Substitutions in a nanobody designed against a MoaD/ThiS family protein

The target was a MoaD/ThiS family protein from Caulobacterales, possibly a single domain of it. The site comprised hydrophobic and charged side chains on its strands, together with neighboring loops.

Target sequence: MDERRRGRELAADLRPSAGNLLRRGGAPRMISVFVPSQLTAYTGGVTRVQAQGGTVGAVLDDLDRAYPGLKFRVIDEQDRVRRHMRLFVGQEETRDVRRSIAPGEELLIFGALSGG

Starting nanobody (VHH) sequence: EVQLVESGGGLVQAGDSLRLSCTASGRTLSDLTVAWFRQAPGKEREFVSVIIPRVNLADYADSVRGRFSISADSAKNTVYLQMNSLKPEDTAVYYCAVKDHLGVESKSDPSEYDHWGQGTQVTVSS

Computed backbone of the complex, before any changes:
């Protein structure tokens, strides 16, 4: 709960919790994410999805809210990219979840690497 | 529907270089995974090289690593295979192939590729 982590809501509260996430589909700051074929079971078969976030980690958190379990297949509980996963922001490979992602950039996730 | 046209094949001598081209129409190469395969007489189709143009990620069969280089020119919607230090063993029909999703999983399996070009002959004489 970003908004959902605010304690209580509306609390004093009335307003809004979680509004940010509820707008992800229409926001101009969405990040395109390519999901490898090994993980499309989490997205219902879709290989290109949208997410919000300013870093690799934030985008993965947002993806997990939409597709529960997907984040754990990509990074472990200590936020390390799993050994069999490769991540790219644009054309730059990264294993650091703190890598920033600007609007208009994309995150690409590949699994099972270079084997035939 | 994507269509692929290979060009650049020919007859050369051992040690020469040759550049193959694969030009796509119908789809943008940056949305595809593009590979080169080759087939020598009497042999099965063999993986040579693969590129994902969107991220400029490339890989090679061990038999050509260090001698062949794959690249993409998105403005021309074309992938190139630069073949250096050619050997008689490189003699084959070279095929360009694409698959509709990004990834190098099962890169060497021809059945993973959805569309193929007609092939271009490379002959390396000793």

All structures and binding effects were computed, and experiments might show otherwise. Residues were numbered sequentially along each chain, without an antibody scheme. Each trial was compared with its parent, the best design up to that point.

At the start, binder CDR2 residues Ile52, Val55 and Leu57 covered a patch formed by target Phe88, Leu108 and Phe110. Binder Asp31 and Arg54 formed salt bridges with target Arg48 and Glu106, respectively. In CDR3, Leu102 lay against target Phe34 and Phe110, and Val104 against target Leu113.

Trial 1 combined D59H in CDR2 with K107P in CDR3 and was predicted to be advantageous. Asp59 had only grazed target Ser114, whereas His59 hydrogen-bonded to the backbone of target Gly115. Pro107 gave up the lysine's hydrogen bond to the Ser114 backbone and lightly touched target Leu113. Binder Ile52 and His101 also gained contacts with target Leu113 and Phe34, respectively. Neither substitution could be credited alone, and both were carried forward.

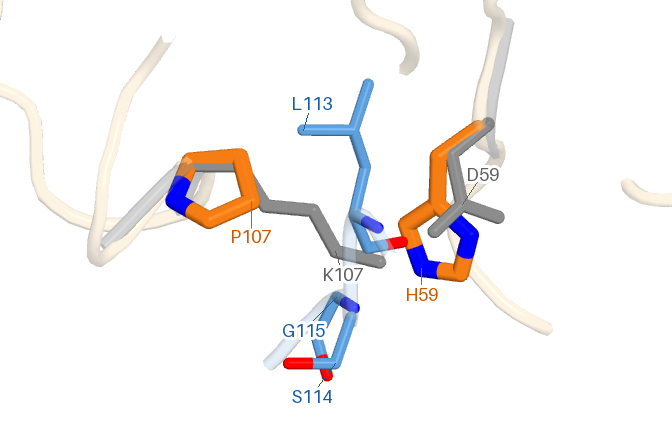
D59H and K107P near target Leu113, Ser114 and Gly115, with old side chains in gray, new ones in orange and target residues in blue. Dashes in these pictures mark polar contacts in a single prediction; the description keeps to bonds found in a majority of the models.

In trial 2, A58T in CDR2 was predicted to be tolerated, with no clear gain or loss. The alanine had made no stable target contact, and the threonine only brushed target Leu113, while binder His101 lost its contact with target Phe34. The parent was retained.

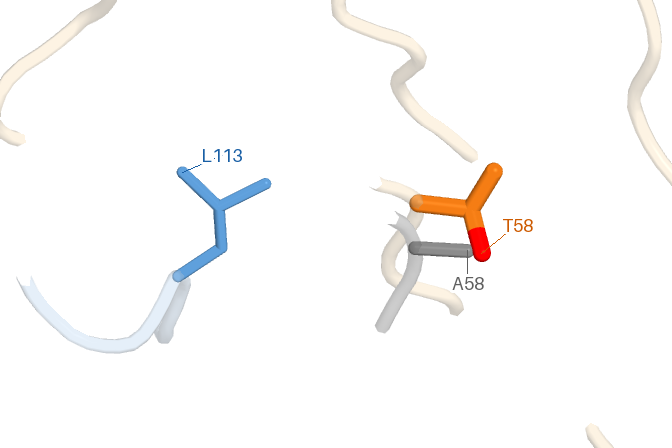
A58T beside target Leu113.

Trial 3 paired I52M with V55S in CDR2, and the calculation strongly disfavored it. Ile52 had rested on target Phe110 and Leu113, and Val55 on target Phe88, Leu108 and Phe110, but the variant could not be placed reliably. A small polar serine probably suited this hydrophobic patch poorly, although the flexible methionine may also have contributed.

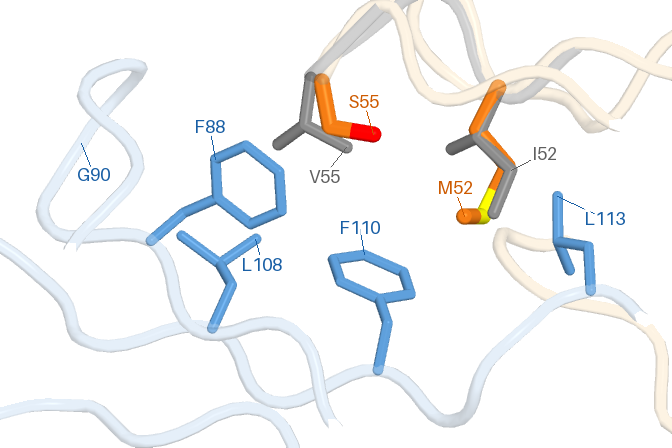
I52M and V55S overlaid on the parent's pose, with target Phe88, Leu108, Phe110 and Leu113.

G103R in CDR3, tested in trial 4, made the nanobody less likely to bind, by the model. Gly103 had skimmed target Phe110, whereas the arginine lay against target Ser37. Binder Glu105 gained a hydrogen bond to Ser37, but binder Ile52 and His101 lost their packing with target Leu113 and Phe34. The new polar contacts apparently did not repay those losses.

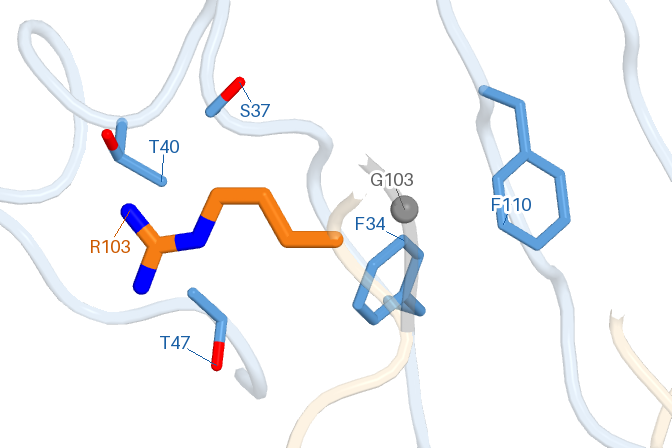
G103R with target Phe34, Ser37 and Phe110.

In trial 5, L57T in CDR2 was disfavored by the calculation. The leucine had contacted target Leu113, and the threonine reached both Leu113 and Phe88, so the contacts alone did not explain the result. The smaller, more polar side chain may have buried less hydrophobic surface.

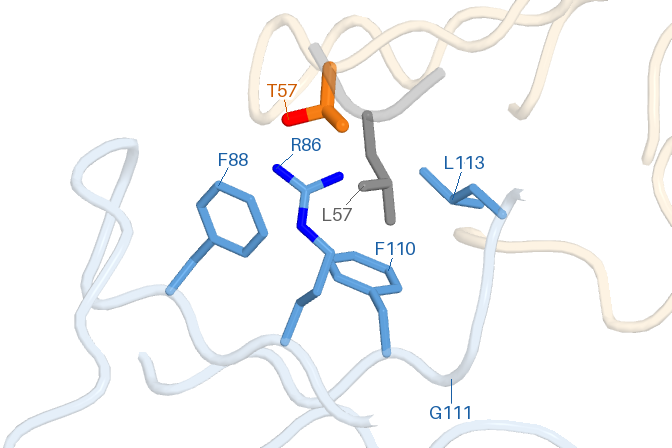
L57T with target Arg86, Phe88 and Leu113.

Trial 6 introduced L102W in CDR3, which was predicted to be severely damaging. Leu102 had sat against target Phe34, and with tryptophan no dependable binding arrangement emerged. The rigid indole was possibly too large for the space that leucine occupied.

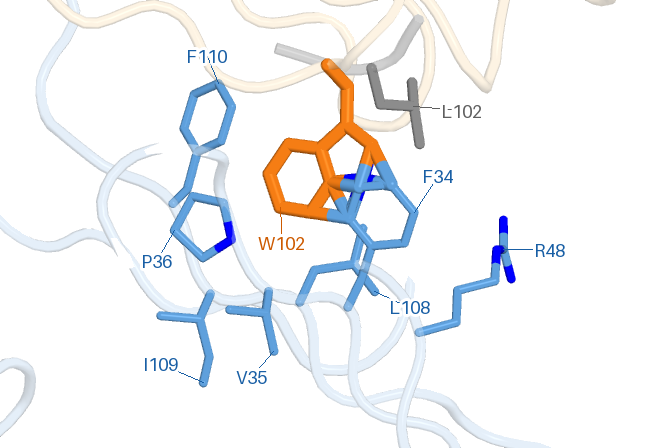
L102W with target Phe34, Arg48, Leu108 and Phe110.

With H59P in trial 7, the nanobody was far less likely to bind, by the model. Proline could not supply the histidine's hydrogen bond to the backbone of target Gly115, and the variant's position on the target was uncertain. Its ring may also have distorted the binder backbone at the end of CDR2.

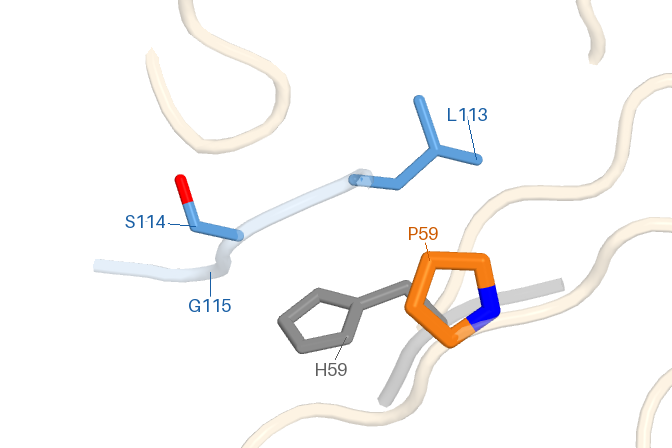
H59P overlaid on the parent's pose, with target Leu113, Ser114 and Gly115.

Trial 8 tested H59W, and the calculation disfavored it. Tryptophan exchanged the hydrogen bond to target Gly115 for packing against target Leu113, which binder Ile52 and Leu57 then no longer contacted. Binder His101 also left target Phe34, although Glu105 reached target Ser37. The larger ring appeared to win its place at its neighbors' expense.

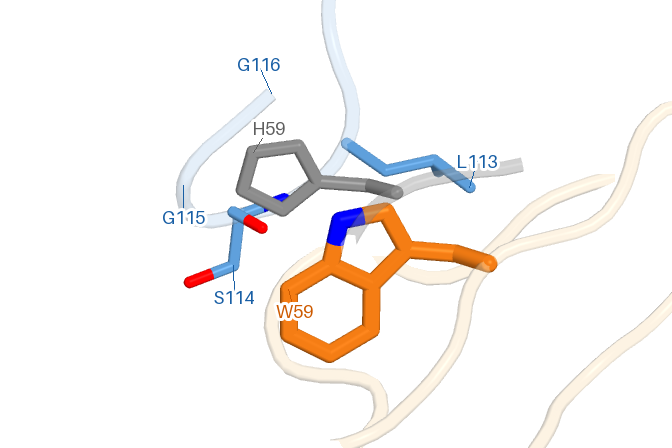
H59W beside the target segment from Leu113 to Gly116.

In trial 9, H101M in CDR3 was favored by the calculation. The histidine had lain against target Phe34 and Thr47, whereas the methionine made only glancing contact with target Arg8 and Ser37. The contacts therefore offered no clear reason for the gain. Met101 joined His59 and Pro107 in the new parent.

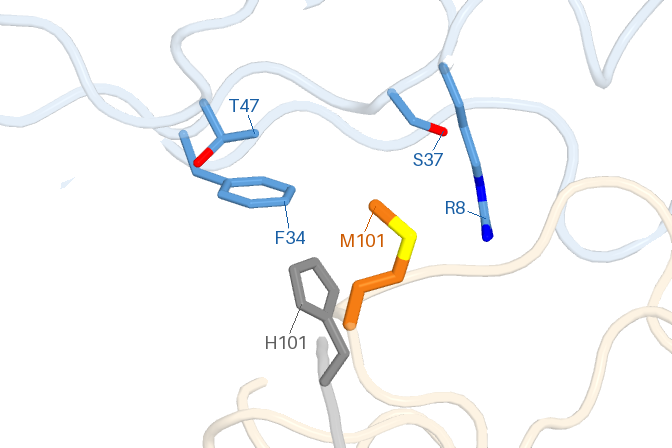
H101M with target Arg8, Phe34, Ser37 and Thr47.

Trial 10 combined V104K and S106D in CDR3 and was predicted to be damaging. Val104 had lightly touched target Ala112 and Leu113, while the lysine grazed target Ser37 instead. Position 106 had no stable target contact in either form. The binder shifted, bringing Met101 onto target Phe34 and Leu108. Either new charge could have disturbed the loop.

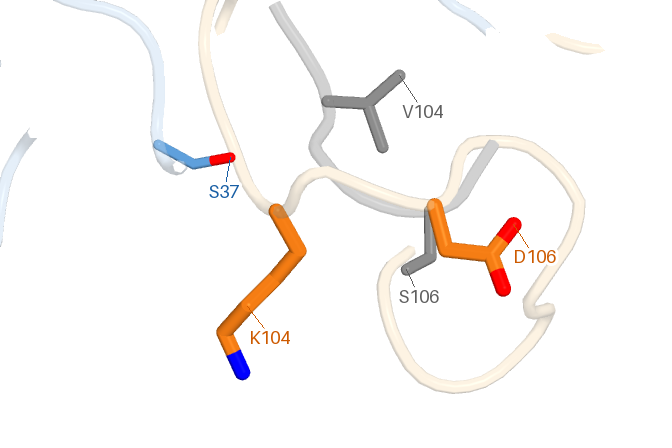
V104K and S106D with target Ser37, the parent overlaid on the new pose.

Trial 11 applied G103R to the Met101 parent, and the calculation disfavored it. Marginal contact with target Phe110 gave way to marginal contact with target Ser37. The binder moved, so that Met101 met target Phe34 and the Leu102 backbone hydrogen-bonded to Ser37. The movement suggested that arginine did not fit the parent's arrangement.

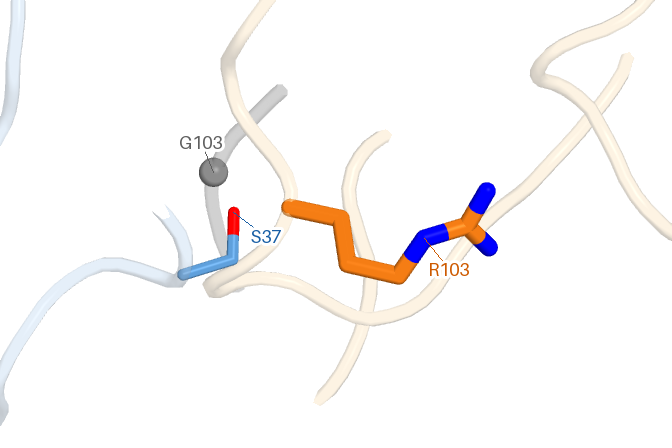
G103R with target Ser37, the parent overlaid on the new pose.

P107R, in trial 12, left the nanobody less likely to bind, by the model. In this parent the proline rested against target Leu113, whereas the arginine found no lasting partner. As the pose changed, binder Met101 reached target Leu108 and Phe110 and the Leu102 backbone bonded to target Ser37, but binder Glu105 lost target Gln38. Proline probably offered both a nonpolar surface and a restraint on CDR3.

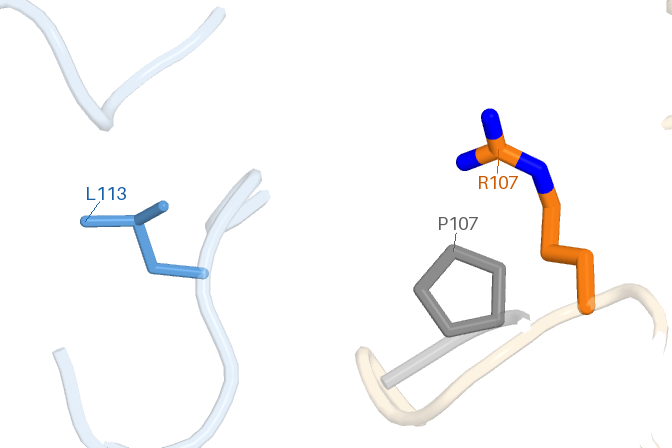
P107R beside target Leu113.

In trial 13, G103L was predicted to be highly damaging. In place of glycine's faint contact with target Phe110, the leucine lay against target Leu113 and hydrogen-bonded through its backbone to target Ser37. The binder shifted and its Phe47 met target Gly116, but His59 and Pro107 lost target Ser114 and Leu113. Since leucine and arginine both fared poorly, bulk or lost backbone freedom seemed a likelier cause than charge.

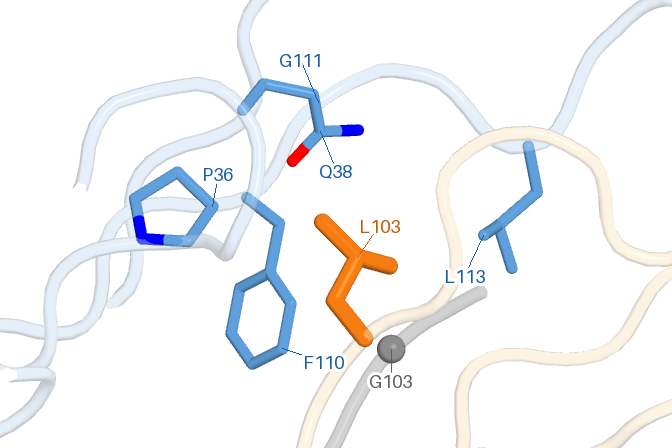
G103L with target Pro36, Gln38, Phe110 and Leu113.

Trial 14 paired I52G with L102R and was strongly disfavored by the calculation. Ile52 had covered target Phe110 and Leu113, and Leu102 had met target Phe34, but the variant yielded no trustworthy complex. One substitution removed a hydrophobic side chain and the other put a charge beside an aromatic surface; their effects could not be separated.

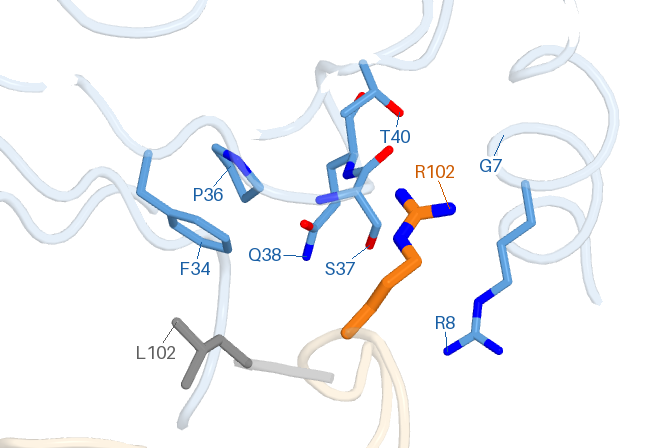
L102R overlaid on the parent's pose, with target Arg8, Phe34 and Ser37.

Trial 15 introduced L57Y, which was predicted to be highly advantageous. Tyrosine kept the leucine's contacts with target Phe88 and Leu113, lay along target Arg86, and hydrogen-bonded to both Arg86 and the Leu113 backbone. Binder Glu105 also gained a hydrogen bond to target Ser37. The ring seemed to preserve hydrophobic cover while carrying a hydroxyl to polar partners beyond threonine's reach. This variant became the parent.

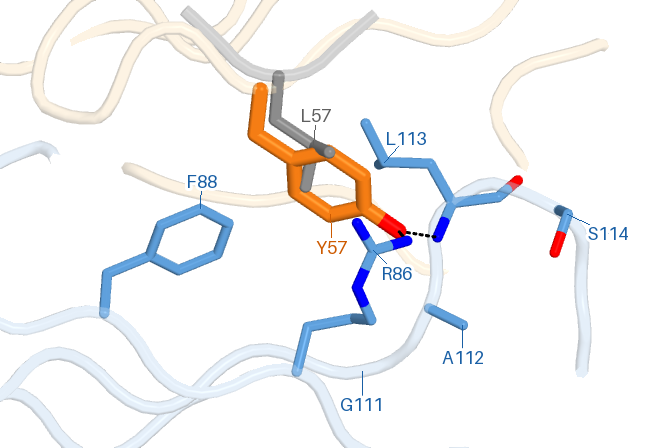
L57Y with target Arg86, Phe88 and Leu113.

With H59D and S106D in trial 16, the nanobody was much less likely to bind, by the model. His59 had rested against target Leu113 and Ser114, while Ser106 had no steady partner, and the variant could not be positioned with confidence. Lost histidine packing or added negative charge may have been responsible, but neither substitution was tested alone.

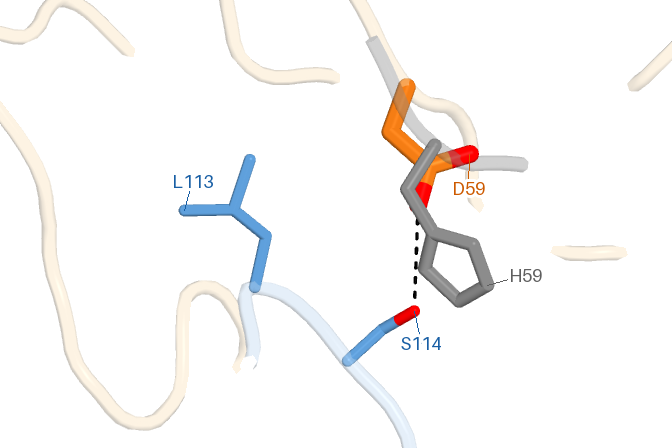
H59D beside target Leu113 and Ser114.

Trial 17 applied G103R to the Tyr57 parent, where the calculation strongly disfavored it. Position 103 again traded a light touch on target Phe110 for one on Ser37, and the binder moved. Binder Leu102 gained backbone hydrogen bonds to Ser37 and contact with target Thr47, but Tyr57 lost target Arg86 and His59 lost target Leu113. Disruption of these CDR2 contacts may explain the larger penalty in this parent.

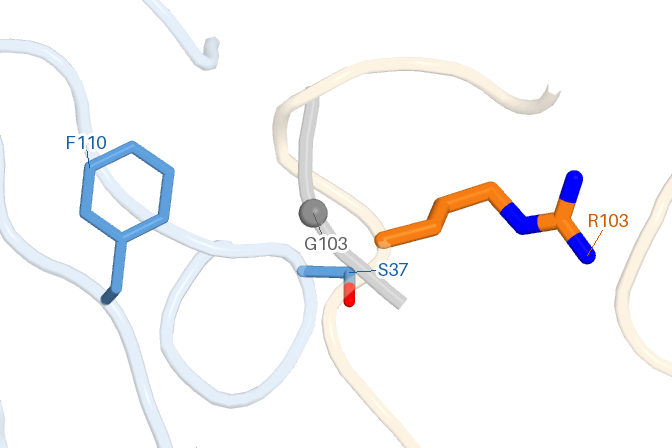
G103R with target Ser37 and Phe110.

The best design was that of trial 15, carrying L57Y, D59H, H101M and K107P. It was far more likely to bind than the starting nanobody, by the model, and its interface was predicted with confidence.

Final sequence: EVQLVESGGGLVQAGDSLRLSCTASGRTLSDLTVAWFRQAPGKEREFVSVIIPRVNYAHYADSVRGRFSISADSAKNTVYLQMNSLKPEDTAVYYCAVKDMLGVESPSDPSEYDHWGQGTQVTVSS

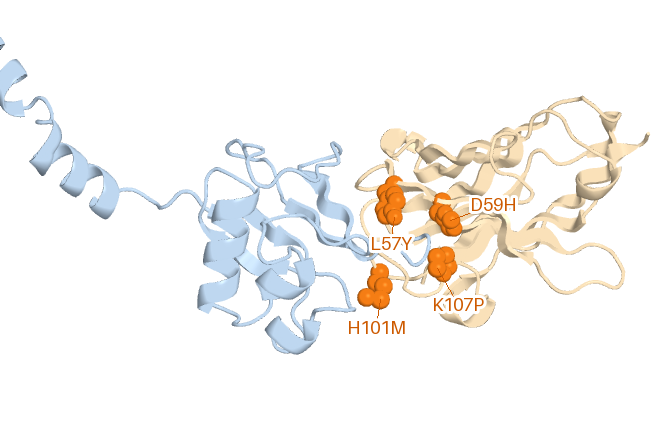
The final complex, with the target in pale blue, the binder in pale orange and side chains that differ from the start as orange spheres.

Overall, the predictions favored a binder that covered target Phe34, Phe88, Leu108, Phe110 and Leu113 with moderately sized nonpolar side chains, supplied by Ile52, Val55, Leu102 and Pro107. The clearest gain came from tyrosine at binder position 57, which combined packing with hydrogen bonds to target Arg86 and the Leu113 backbone. Histidine was preferred at position 59, beside target Leu113 and Ser114, and methionine at 101 for reasons the contacts left open. Binder Arg54 paired with target Glu106, and binder Glu105 engaged target Ser37 and Gln38, although neither was varied.

The predictions also favored keeping glycine at binder position 103, where arginine and leucine were both damaging. They disfavored threonine at 57, proline or tryptophan at 59, tryptophan at 102 and arginine at 107, along with paired substitutions that stripped hydrophobic cover from CDR2 or added charge to CDR3. New contacts generally did not help when they displaced those already made around target Leu113.